User: The target is a DUF38 domain-containing protein from Caenorhabditis nigoni.

Target sequence: MSFREETELLDFLPFFNPSSLKEIRLNIGRENVGKVFEFSEISKSDQWKNAKILALNTFFMMENLENFKEITMYLENISVDIILKFKKVFLTSASMEKAEISFYNFDEDEQLDEIFGEAVRHVPKTQWFLKILEDSQQILSIEMTFDRFSFSRIERKDVPENAVLSNS

Starting nanobody, numbered sequentially along the chain: QVQLQESGGGLVQPGGSLRLSCAASGLTPGARVMSWYRQAPGKERELVATTHLREDKTQYADSVKGRFTISRDNAKNTVSLQMNSLKPEDTAVYYCNLRSLEGLSRTQYWGQGTQVTVSS

Predicted complex (target, then binder):
Amino acid sequence: MSFREETELLDFLPFFNPSSLKEIRLNIGRENVGKVFEFSEISKSDQWKNAKILALNTFFMMENLENFKEITMYLENISVDIILKFKKVFLTSASMEKAEISFYNFDEDEQLDEIFGEAVRHVPKTQWFLKILEDSQQILSIEMTFDRFSFSRIERKDVPENAVLSNS
Amino acid sequence: QVQLQESGGGLVQPGGSLRLSCAASGLTPGARVMSWYRQAPGKERELVATTHLREDKTQYADSVKGRFTISRDNAKNTVSLQMNSLKPEDTAVYYCNLRSLEGLSRTQYWGQGTQVTVSS
């Protein structure tokens, strides 16, 4: 489903049964992909609040996401700035278990070690492991491949023995 | 429709060289990355080398780094793999791969493969 603005979604989404709607997939029209969407009205709907998975092809304000367990973004370009905003959203959400970016272009990958610390590298994967809270058994796992960047939560016992834990 | 055509495989002695070529046709605006994979009998298919179609970025598996070079001809939509200092363990079917991002979907396209045999 392709959308130009939130009002189109507001006209469509209320027809879905909130108890049955698990995933929201928003295909923003190509001419609108660069716009920042807020979702301030639709996020109040029962449909939005009951969904567990969000997938979209544009960047947005990264607000009103507390209900989702998984978010996937499909972006032509990513940057360190986008990655850090995604990290912030992931760490402040109580429910989010996975956040993923599928991307074409990223030209700042040499900066990531300065930002995330020492990586575990096993081509095609590069991984970082960050402490979320000092007393938490949950670790932020960050994985980059050639076309994907993802955040997930793992148990401290599941961190590879050769990994260096860094601070988030 | 996207089509990938490999060429350049064959039989070579250890230490020799081969150049593989992959010609792509029917590319969409979502085409982003072309890669070479290989699969030896009884093994899983593995990434060998990859290049972005827009950026000057490449990646190599550790086992081929320094021996293999991927290159791109933008005018011909062709990606080549120069393989030098070939070893018996490089024996495999080599596949060209294209990754595209189409809306909310990632799509891969594969060529038919070309056999590379390095005889001891």
């Amino acid at each position: 489903m392709s959308f130009r603005e939130e009002t189109e979604l507001l006209d469509f989404l209320p027809f879905f049964n909130p108890s049955s709607l698990k995933e929201i997939r928003l295909n923003i029209g190509r001419e609108n992909v660069g716009k920042v969407f807020e979702f301030s009205e639709i996020s109040k709907s029962d449909q939005w609040k009951n969904a567990k998975i969000l997938a979209l092809n544009t960047f947005f304000m990264m607000e009103n996401l507390e209900n989702f367990k998984e978010i996937t973004m499909y972006l032509e370009n990513i940057s360190v700035d986008i990655i850090l905003k995604f990290k912030k959203v992931f760490l402040t959400s109580a429910s989010m278990e996975k956040a993923e970016i599928s991307f074409y272009n990223f030209d700042e990958d040499e900066q990531l070690d300065e930002i995330f610390g020492e990586a575990v590298r096993h081509v095609p994967k590069t991984q970082w492991f960050l402490k979320i809270l000092e007393d938490s058994q949950q670790i932020l796992s960050i994985e980059m491949t050639f076309d994907r960047f993802s955040f997930s939560r793992i148990e401290r016992k599941d961190v590879p023995e050769n990994a260096v834990l860094s601070n988030s | 429709q996207v089509q990938l055509q490999e060429s350049g495989g064959g039989l070579v002695q250890p230490g020799g060289s081969l150049r593989l070529s992959c010609a792509a046709s029917g590319l969409t605006p979502g085409a982003r990355v072309m890669s070479w994979y290989r699969q030896a009998p009884g093994k899983e298919r593995e990434l060998v080398a990859t290049t972005h179609l827009r950026e000057d970025k490449t990646q190599y598996a550790d086992s081929v780094k320094g021996r293999f070079t991927i290159s791109r001809d933008n005018a011909k939509n062709t990606v080549s793999l120069q393989m030098n200092s070939l070893k018996p363990e490089d024996t495999a079917v080599y596949y060209c791969n294209l990754r595209s991002l189409e809306g909310l979907s990632r799509t891969q396209y594969w060529g038919q493969g070309t056999q590379v045999t390095v005889s001891s």

Reply: All structures and binding outcomes here are computed rather than measured.

User: The first mutant carries P29I in the binder's CDR1 and R54K in CDR2. How does it fare?

Reply: Predicted affinity decreases. P29 only grazes target Y104, while R54 packs against that ring and forms a salt bridge with target E76. Lysine keeps the charge but may miss arginine's reach and flat tip. The mutant has no reliable pose to show which edit matters, and the starting design remains the running best.

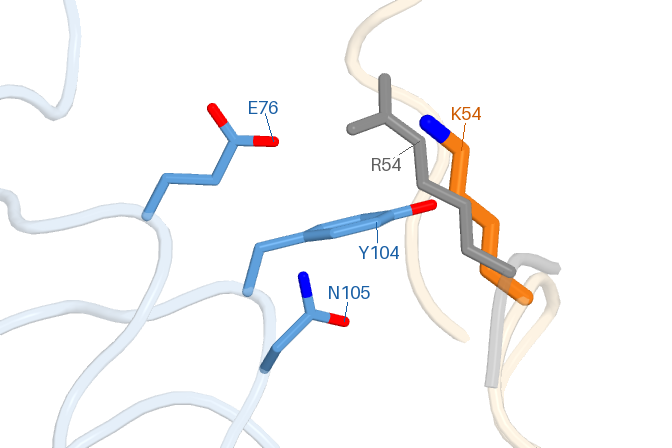
R54K near target E76, Y104 and N105, with the old side chain gray, the new one orange and target residues blue. Dashes in these pictures mark polar contacts in a single prediction; the text follows the consensus of the predictions, so the two can differ.

User: What about H52Y in CDR2 with R106E in CDR3?

Reply: The pair is expected to hurt. Binder H52 hydrogen-bonds to the backbone of target Y104 and rests on target F146, where tyrosine may be too bulky. Binder R106 hydrogen-bonds to target S102 and lies against target R148. Glutamate might seem a better neighbor for R148, but the target's acidic D147 is adjacent. The new contacts are uncertain.

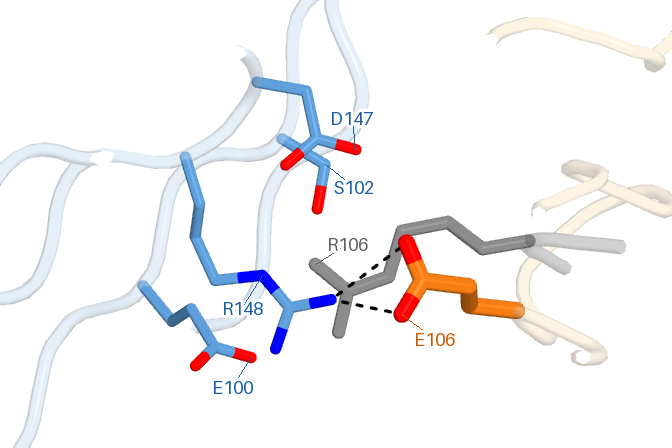
R106E with target E100, S102, D147 and R148.

User: And R99Q with G103R, both in CDR3?

Reply: This gives a predicted loss. Glutamine cannot reproduce the salt bridge from binder R99 to target D147. Binder G103 skims target N27, N57 and Y74, and arginine there could crowd the surface or stiffen the loop. With the placement unresolved, either edit could be responsible.

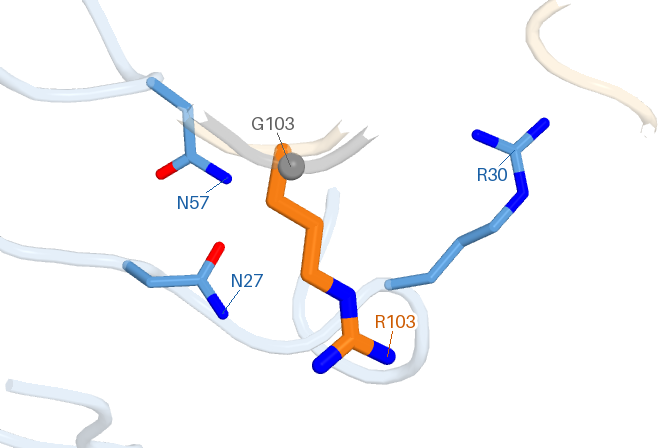
G103R beside target N27, R30 and N57.

User: What does V33W in CDR1 do?

Reply: Predicted affinity increases, making this the running best. Both side chains pack on target F146, but tryptophan's broad ring probably covers it better. The surroundings adjust too: framework L47 reaches F146 as binder H52 and Q59 stop packing on it. Binder E55 eases off target N105, while binder K57 gains a hydrogen bond to N105 and a salt bridge to target D107.

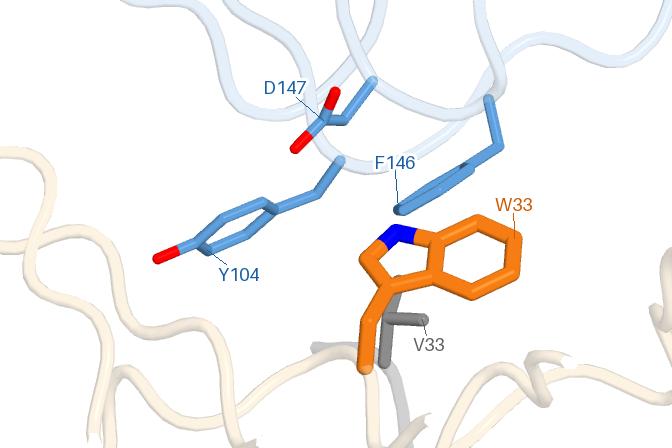
V33W among target Y104, F146 and D147.

User: With W33 in place, how do P29L and R106G compare?

Reply: They bring a large predicted loss, with no dependable pose. Binder P29 hardly meets target R30, whereas binder R106 now forms a salt bridge with target D147 and still leans on R148. Glycine gives up those side-chain contacts. Removing a proline and adding a glycine could also loosen both loops.

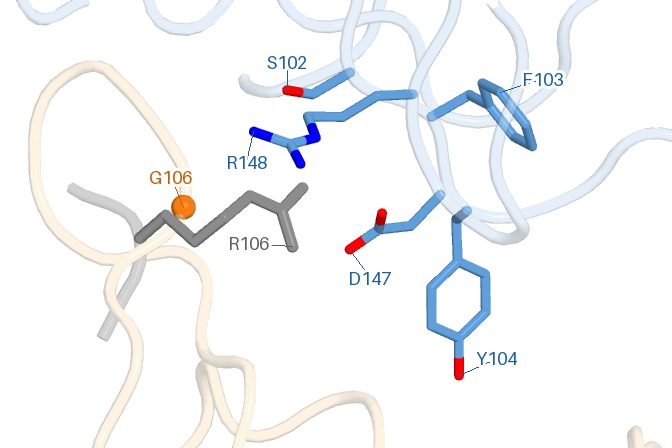
R106G with target S102, F103, Y104, D147 and R148.

User: Next is W33F with R99Y.

Reply: These edits are expected to hurt. Binder W33 and R99 both pack on target F146, and R99 pairs with target D147. Phenylalanine offers a smaller ring, while tyrosine puts a rigid one in place of a flexible chain. The fit around F146 may suffer, though the mutant's contacts cannot be established.

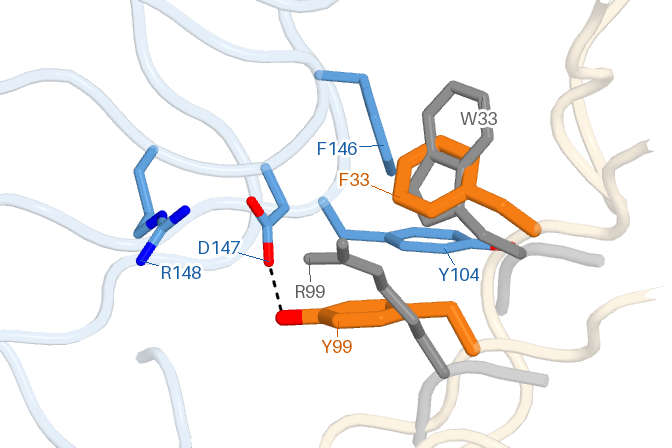
R99Y and W33F around target Y104, F146, D147 and R148.

User: What happens with R32K in CDR1 and L101E in CDR3?

Reply: Predicted affinity decreases sharply. In the running best, binder R32 pairs with target E76 and packs on target Y104, while binder L101 lies against target Y74 and Y104. Placing a charge against those rings is plausibly costly, and lysine may be a poor substitute for arginine. No clear binding arrangement emerges to separate the effects.

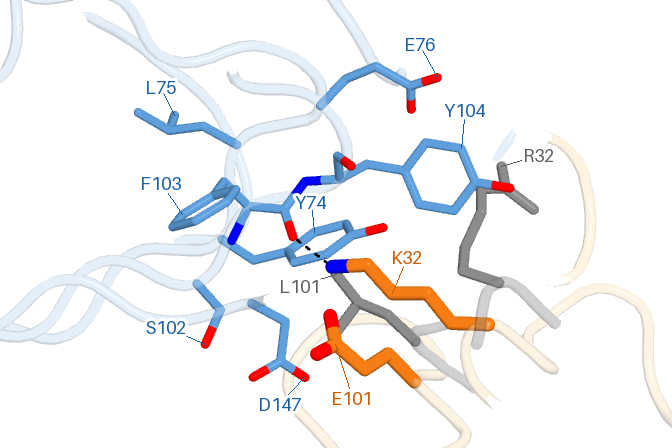
L101E and R32K near target Y74, E76, S102, Y104 and D147.

User: How about L101I with R106S?

Reply: Predicted affinity is essentially unchanged, so the running best stays. Isoleucine keeps the packing on target Y74 and Y104 and the backbone hydrogen bond to Y104, and also touches target S102. Serine loses the salt bridge to target D147 but escapes the like charge of target R148. Those effects may offset each other, and R106 appears dispensable in this combination.

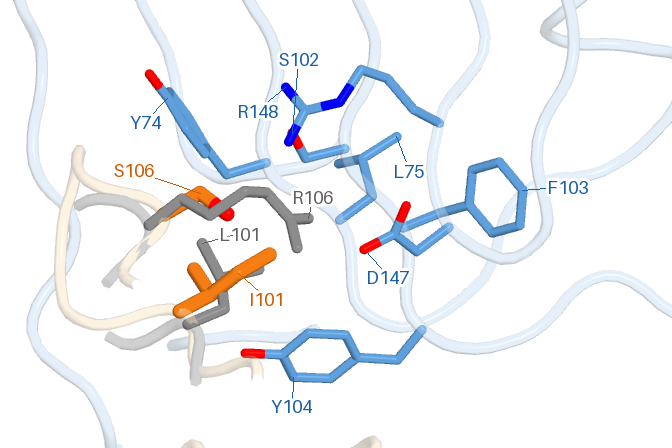
L101I and R106S with target Y74, S102, Y104, D147 and R148.

User: And L101F alone?

Reply: No real change is predicted, and the edit is not kept. Phenylalanine still packs on target Y104, though the contact with target Y74 and the backbone hydrogen bond disappear. The position seems to accept several hydrophobic shapes.

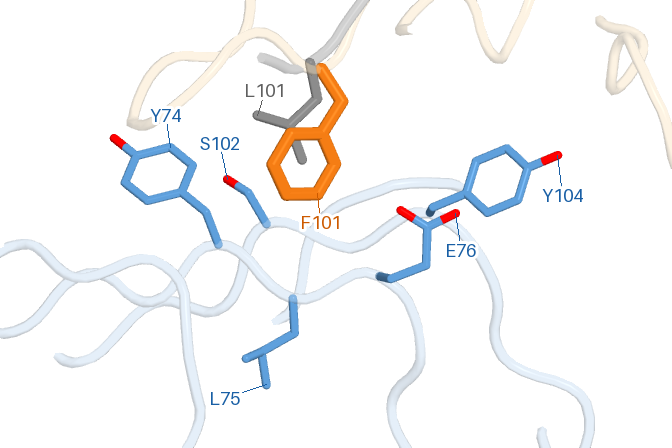
L101F beside target Y74, L75, E76, S102 and Y104.

User: The next mutant combines E55F in CDR2 with R99L.

Reply: It shows a large predicted gain and becomes the running best. Where binder E55 only brushed target N105, phenylalanine packs on both N105 and Y104. Leucine at 99 gives up the salt bridge and the contact with target F146, but still rests on target D147 and brings no positive charge near R148. Binder L101 also reaches target S102, and binder L104 adds a backbone hydrogen bond to target Y74. Better packing and less repulsion may both contribute, but neither edit is tested alone.

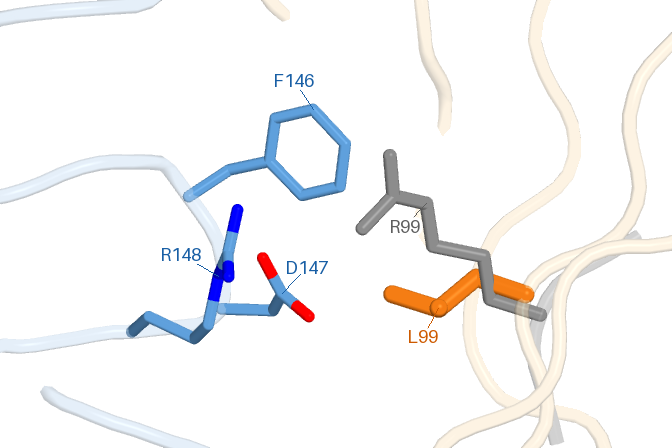
R99L next to target F146, D147 and R148.

User: From there, what do F55H and L104R do?

Reply: They are expected to hurt badly, and the model finds no convincing pose. Binder L104 in CDR3 nestles among target R25, L26, N27, A55, L56, N57 and Y74, with backbone hydrogen bonds to R25 and Y74. Arginine would probably struggle in that snug site, close to R25's positive charge. Histidine also offers a more polar ring than binder F55 for packing on target Y104 and N105.

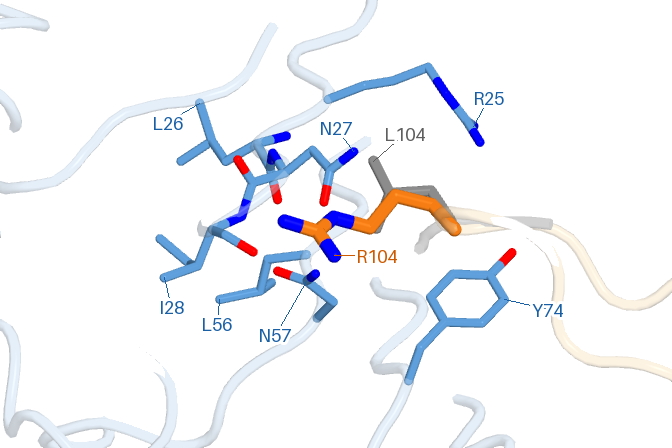
L104R, laid onto the earlier design's pose, among target R25, L26, N27, I28, L56, N57 and Y74.

User: What about Q59V in CDR2?

Reply: The result is a large predicted loss. Glutamine only lightly touches target V123, P124 and F146, and valine still grazes V123 and F146, so the local contacts do not explain it. Farther away, binder R54 and F55 stop packing on target Y104, and binder L104 loses its backbone hydrogen bond to target R25. Q59 may help position the binder indirectly.

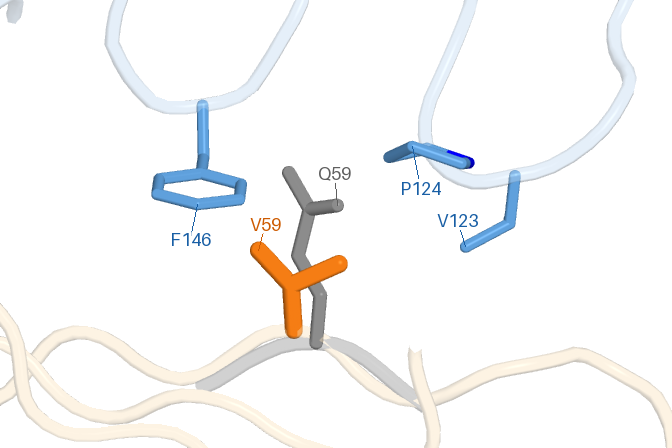
Q59V near target V123, P124 and F146.

User: How does H52S fare with S100V in CDR3?

Reply: The pair is expected to help, and this is the new running best. Histidine packs on target Y104 and hydrogen-bonds to its backbone; serine also hydrogen-bonds to Y104 but takes less room. Binder W33 now packs on Y104, and binder R32 and R54 gain backbone hydrogen bonds to it, suggesting a closer fit. Neither residue at binder position 100 contacts the target steadily, although valine could contribute by shaping the loop.

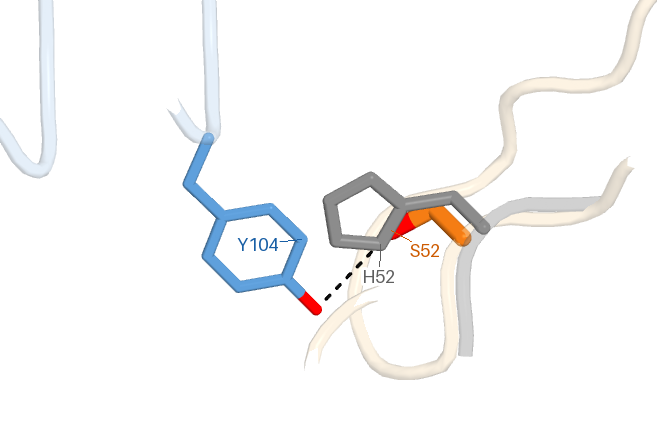
H52S beside target Y104.

User: On that background, what about S52G with L101R?

Reply: Predicted affinity decreases steeply. Glycine loses serine's hydrogen bond to target Y104. Binder L101, by now packed on target S102 and F103, becomes an arginine that hydrogen-bonds to S102 and pairs with D147 but sits near the positive R148. Meanwhile, binder R32 loses its bonds to target E76 and Y104, and binder W33 leaves Y104. The new contacts apparently cannot compensate.

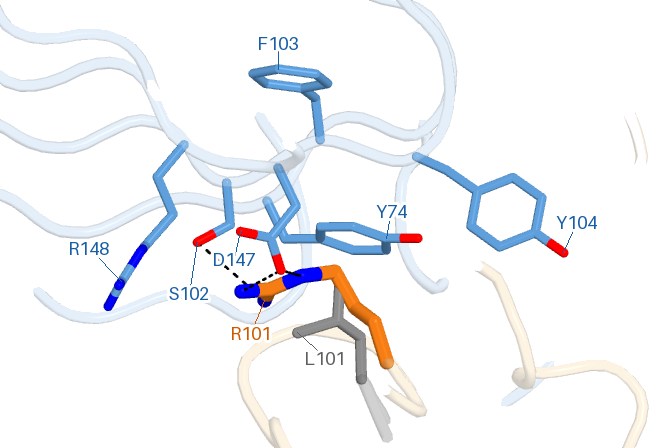
L101R with target Y74, S102, F103, Y104, D147 and R148.

User: And P29S with K57Q in CDR2?

Reply: That mutant has a predicted loss. Serine gains a hydrogen bond to target R30, which proline scarcely touches. Glutamine preserves lysine's hydrogen bonds to target N105 and the F106 backbone, but not its salt bridge to D107. The missing charge is a plausible cause, though binder S52 also loses its bond to target Y104, and removing proline may carry its own cost.

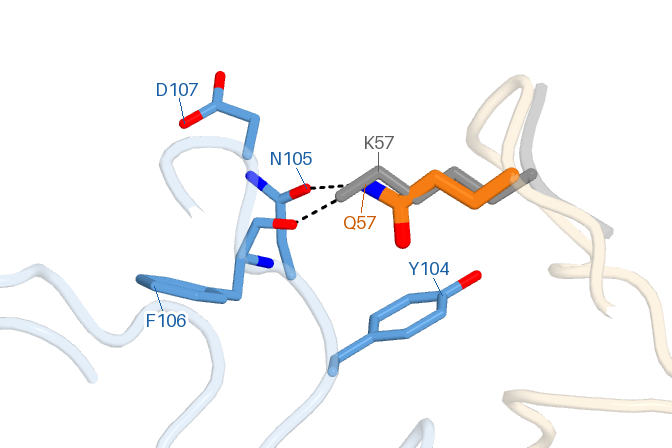
K57Q alongside target Y104, N105, F106 and D107.

User: What does S52D do by itself?

Reply: It is expected to hurt substantially. Serine's hydrogen bond to target Y104 goes, aspartate finds no steady partner, and the pose shifts. Despite some new contacts elsewhere, binder R32 loses its salt bridge to target E76 and binder W33 comes off Y104. A carboxylate is probably hard to accommodate where a small, neutral hydroxyl fits.

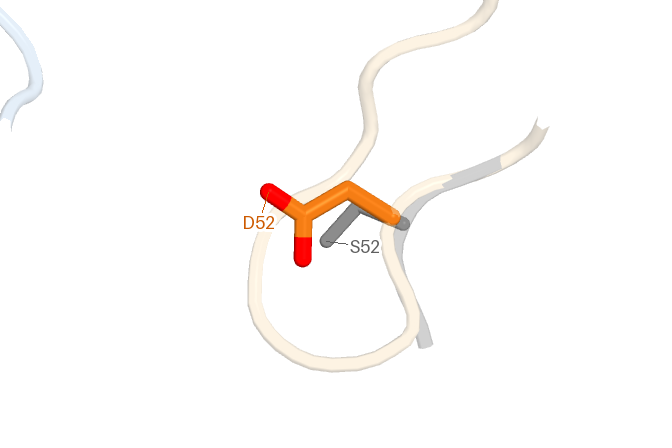
S52D, with the old binder laid onto the new pose and no target residue close enough to be drawn.

User: How about W33G with F55R?

Reply: A large loss is predicted, and the binder has no well-defined placement. Binder W33 packs on target Y104 and F146, and binder F55 on target Y104 and N105. Glycine would leave a gap and arginine would replace a hydrophobic ring with a charged chain, so both edits may weaken the packing around Y104.

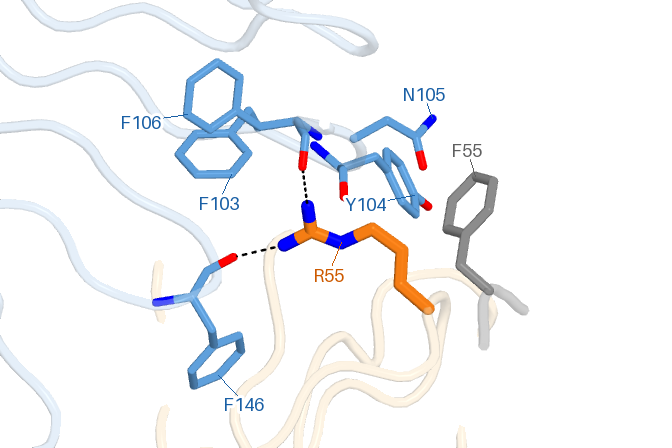
F55R near target F103, Y104, N105, F106 and F146.

User: Which design is best overall, and what does this target want from a binder?

Reply: The best carries V33W, H52S, E55F, R99L and S100V, with a large predicted gain over the start and a confidently modelled interface.

Final sequence: QVQLQESGGGLVQPGGSLRLSCAASGLTPGARWMSWYRQAPGKERELVATTSLRFDKTQYADSVKGRFTISRDNAKNTVSLQMNSLKPEDTAVYYCNLLVLEGLSRTQYWGQGTQVTVSS

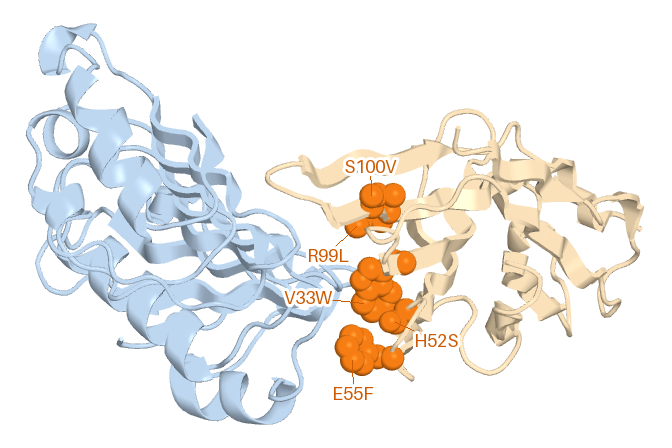
The final complex, with the target pale blue, the binder pale orange and side chains that differ from the start as orange spheres.

The predictions favor close packing around target Y104 and F146. On the binder, that means tryptophan at 33 to span both, phenylalanine at 55 against Y104 and N105, and a small hydrogen-bonding serine at 52. In CDR3, they favor leucine at 104, filling the site between target R25 and Y74, leucine at 99, and a hydrophobic side chain at 101.

Around this core, the modelled interface pairs binder R32 with target E76, binder K57 with target D107, and binder E102 with target R30. A salt bridge to target D147 looks less necessary, perhaps because R148 is so close.

The clearest changes to avoid are aspartate at binder position 52 and valine in place of Q59, each a large predicted loss by itself. With less certainty, because the evidence comes from paired edits, the predictions also disfavor charges at 55, 101 and 104, shrinking W33, and replacing P29.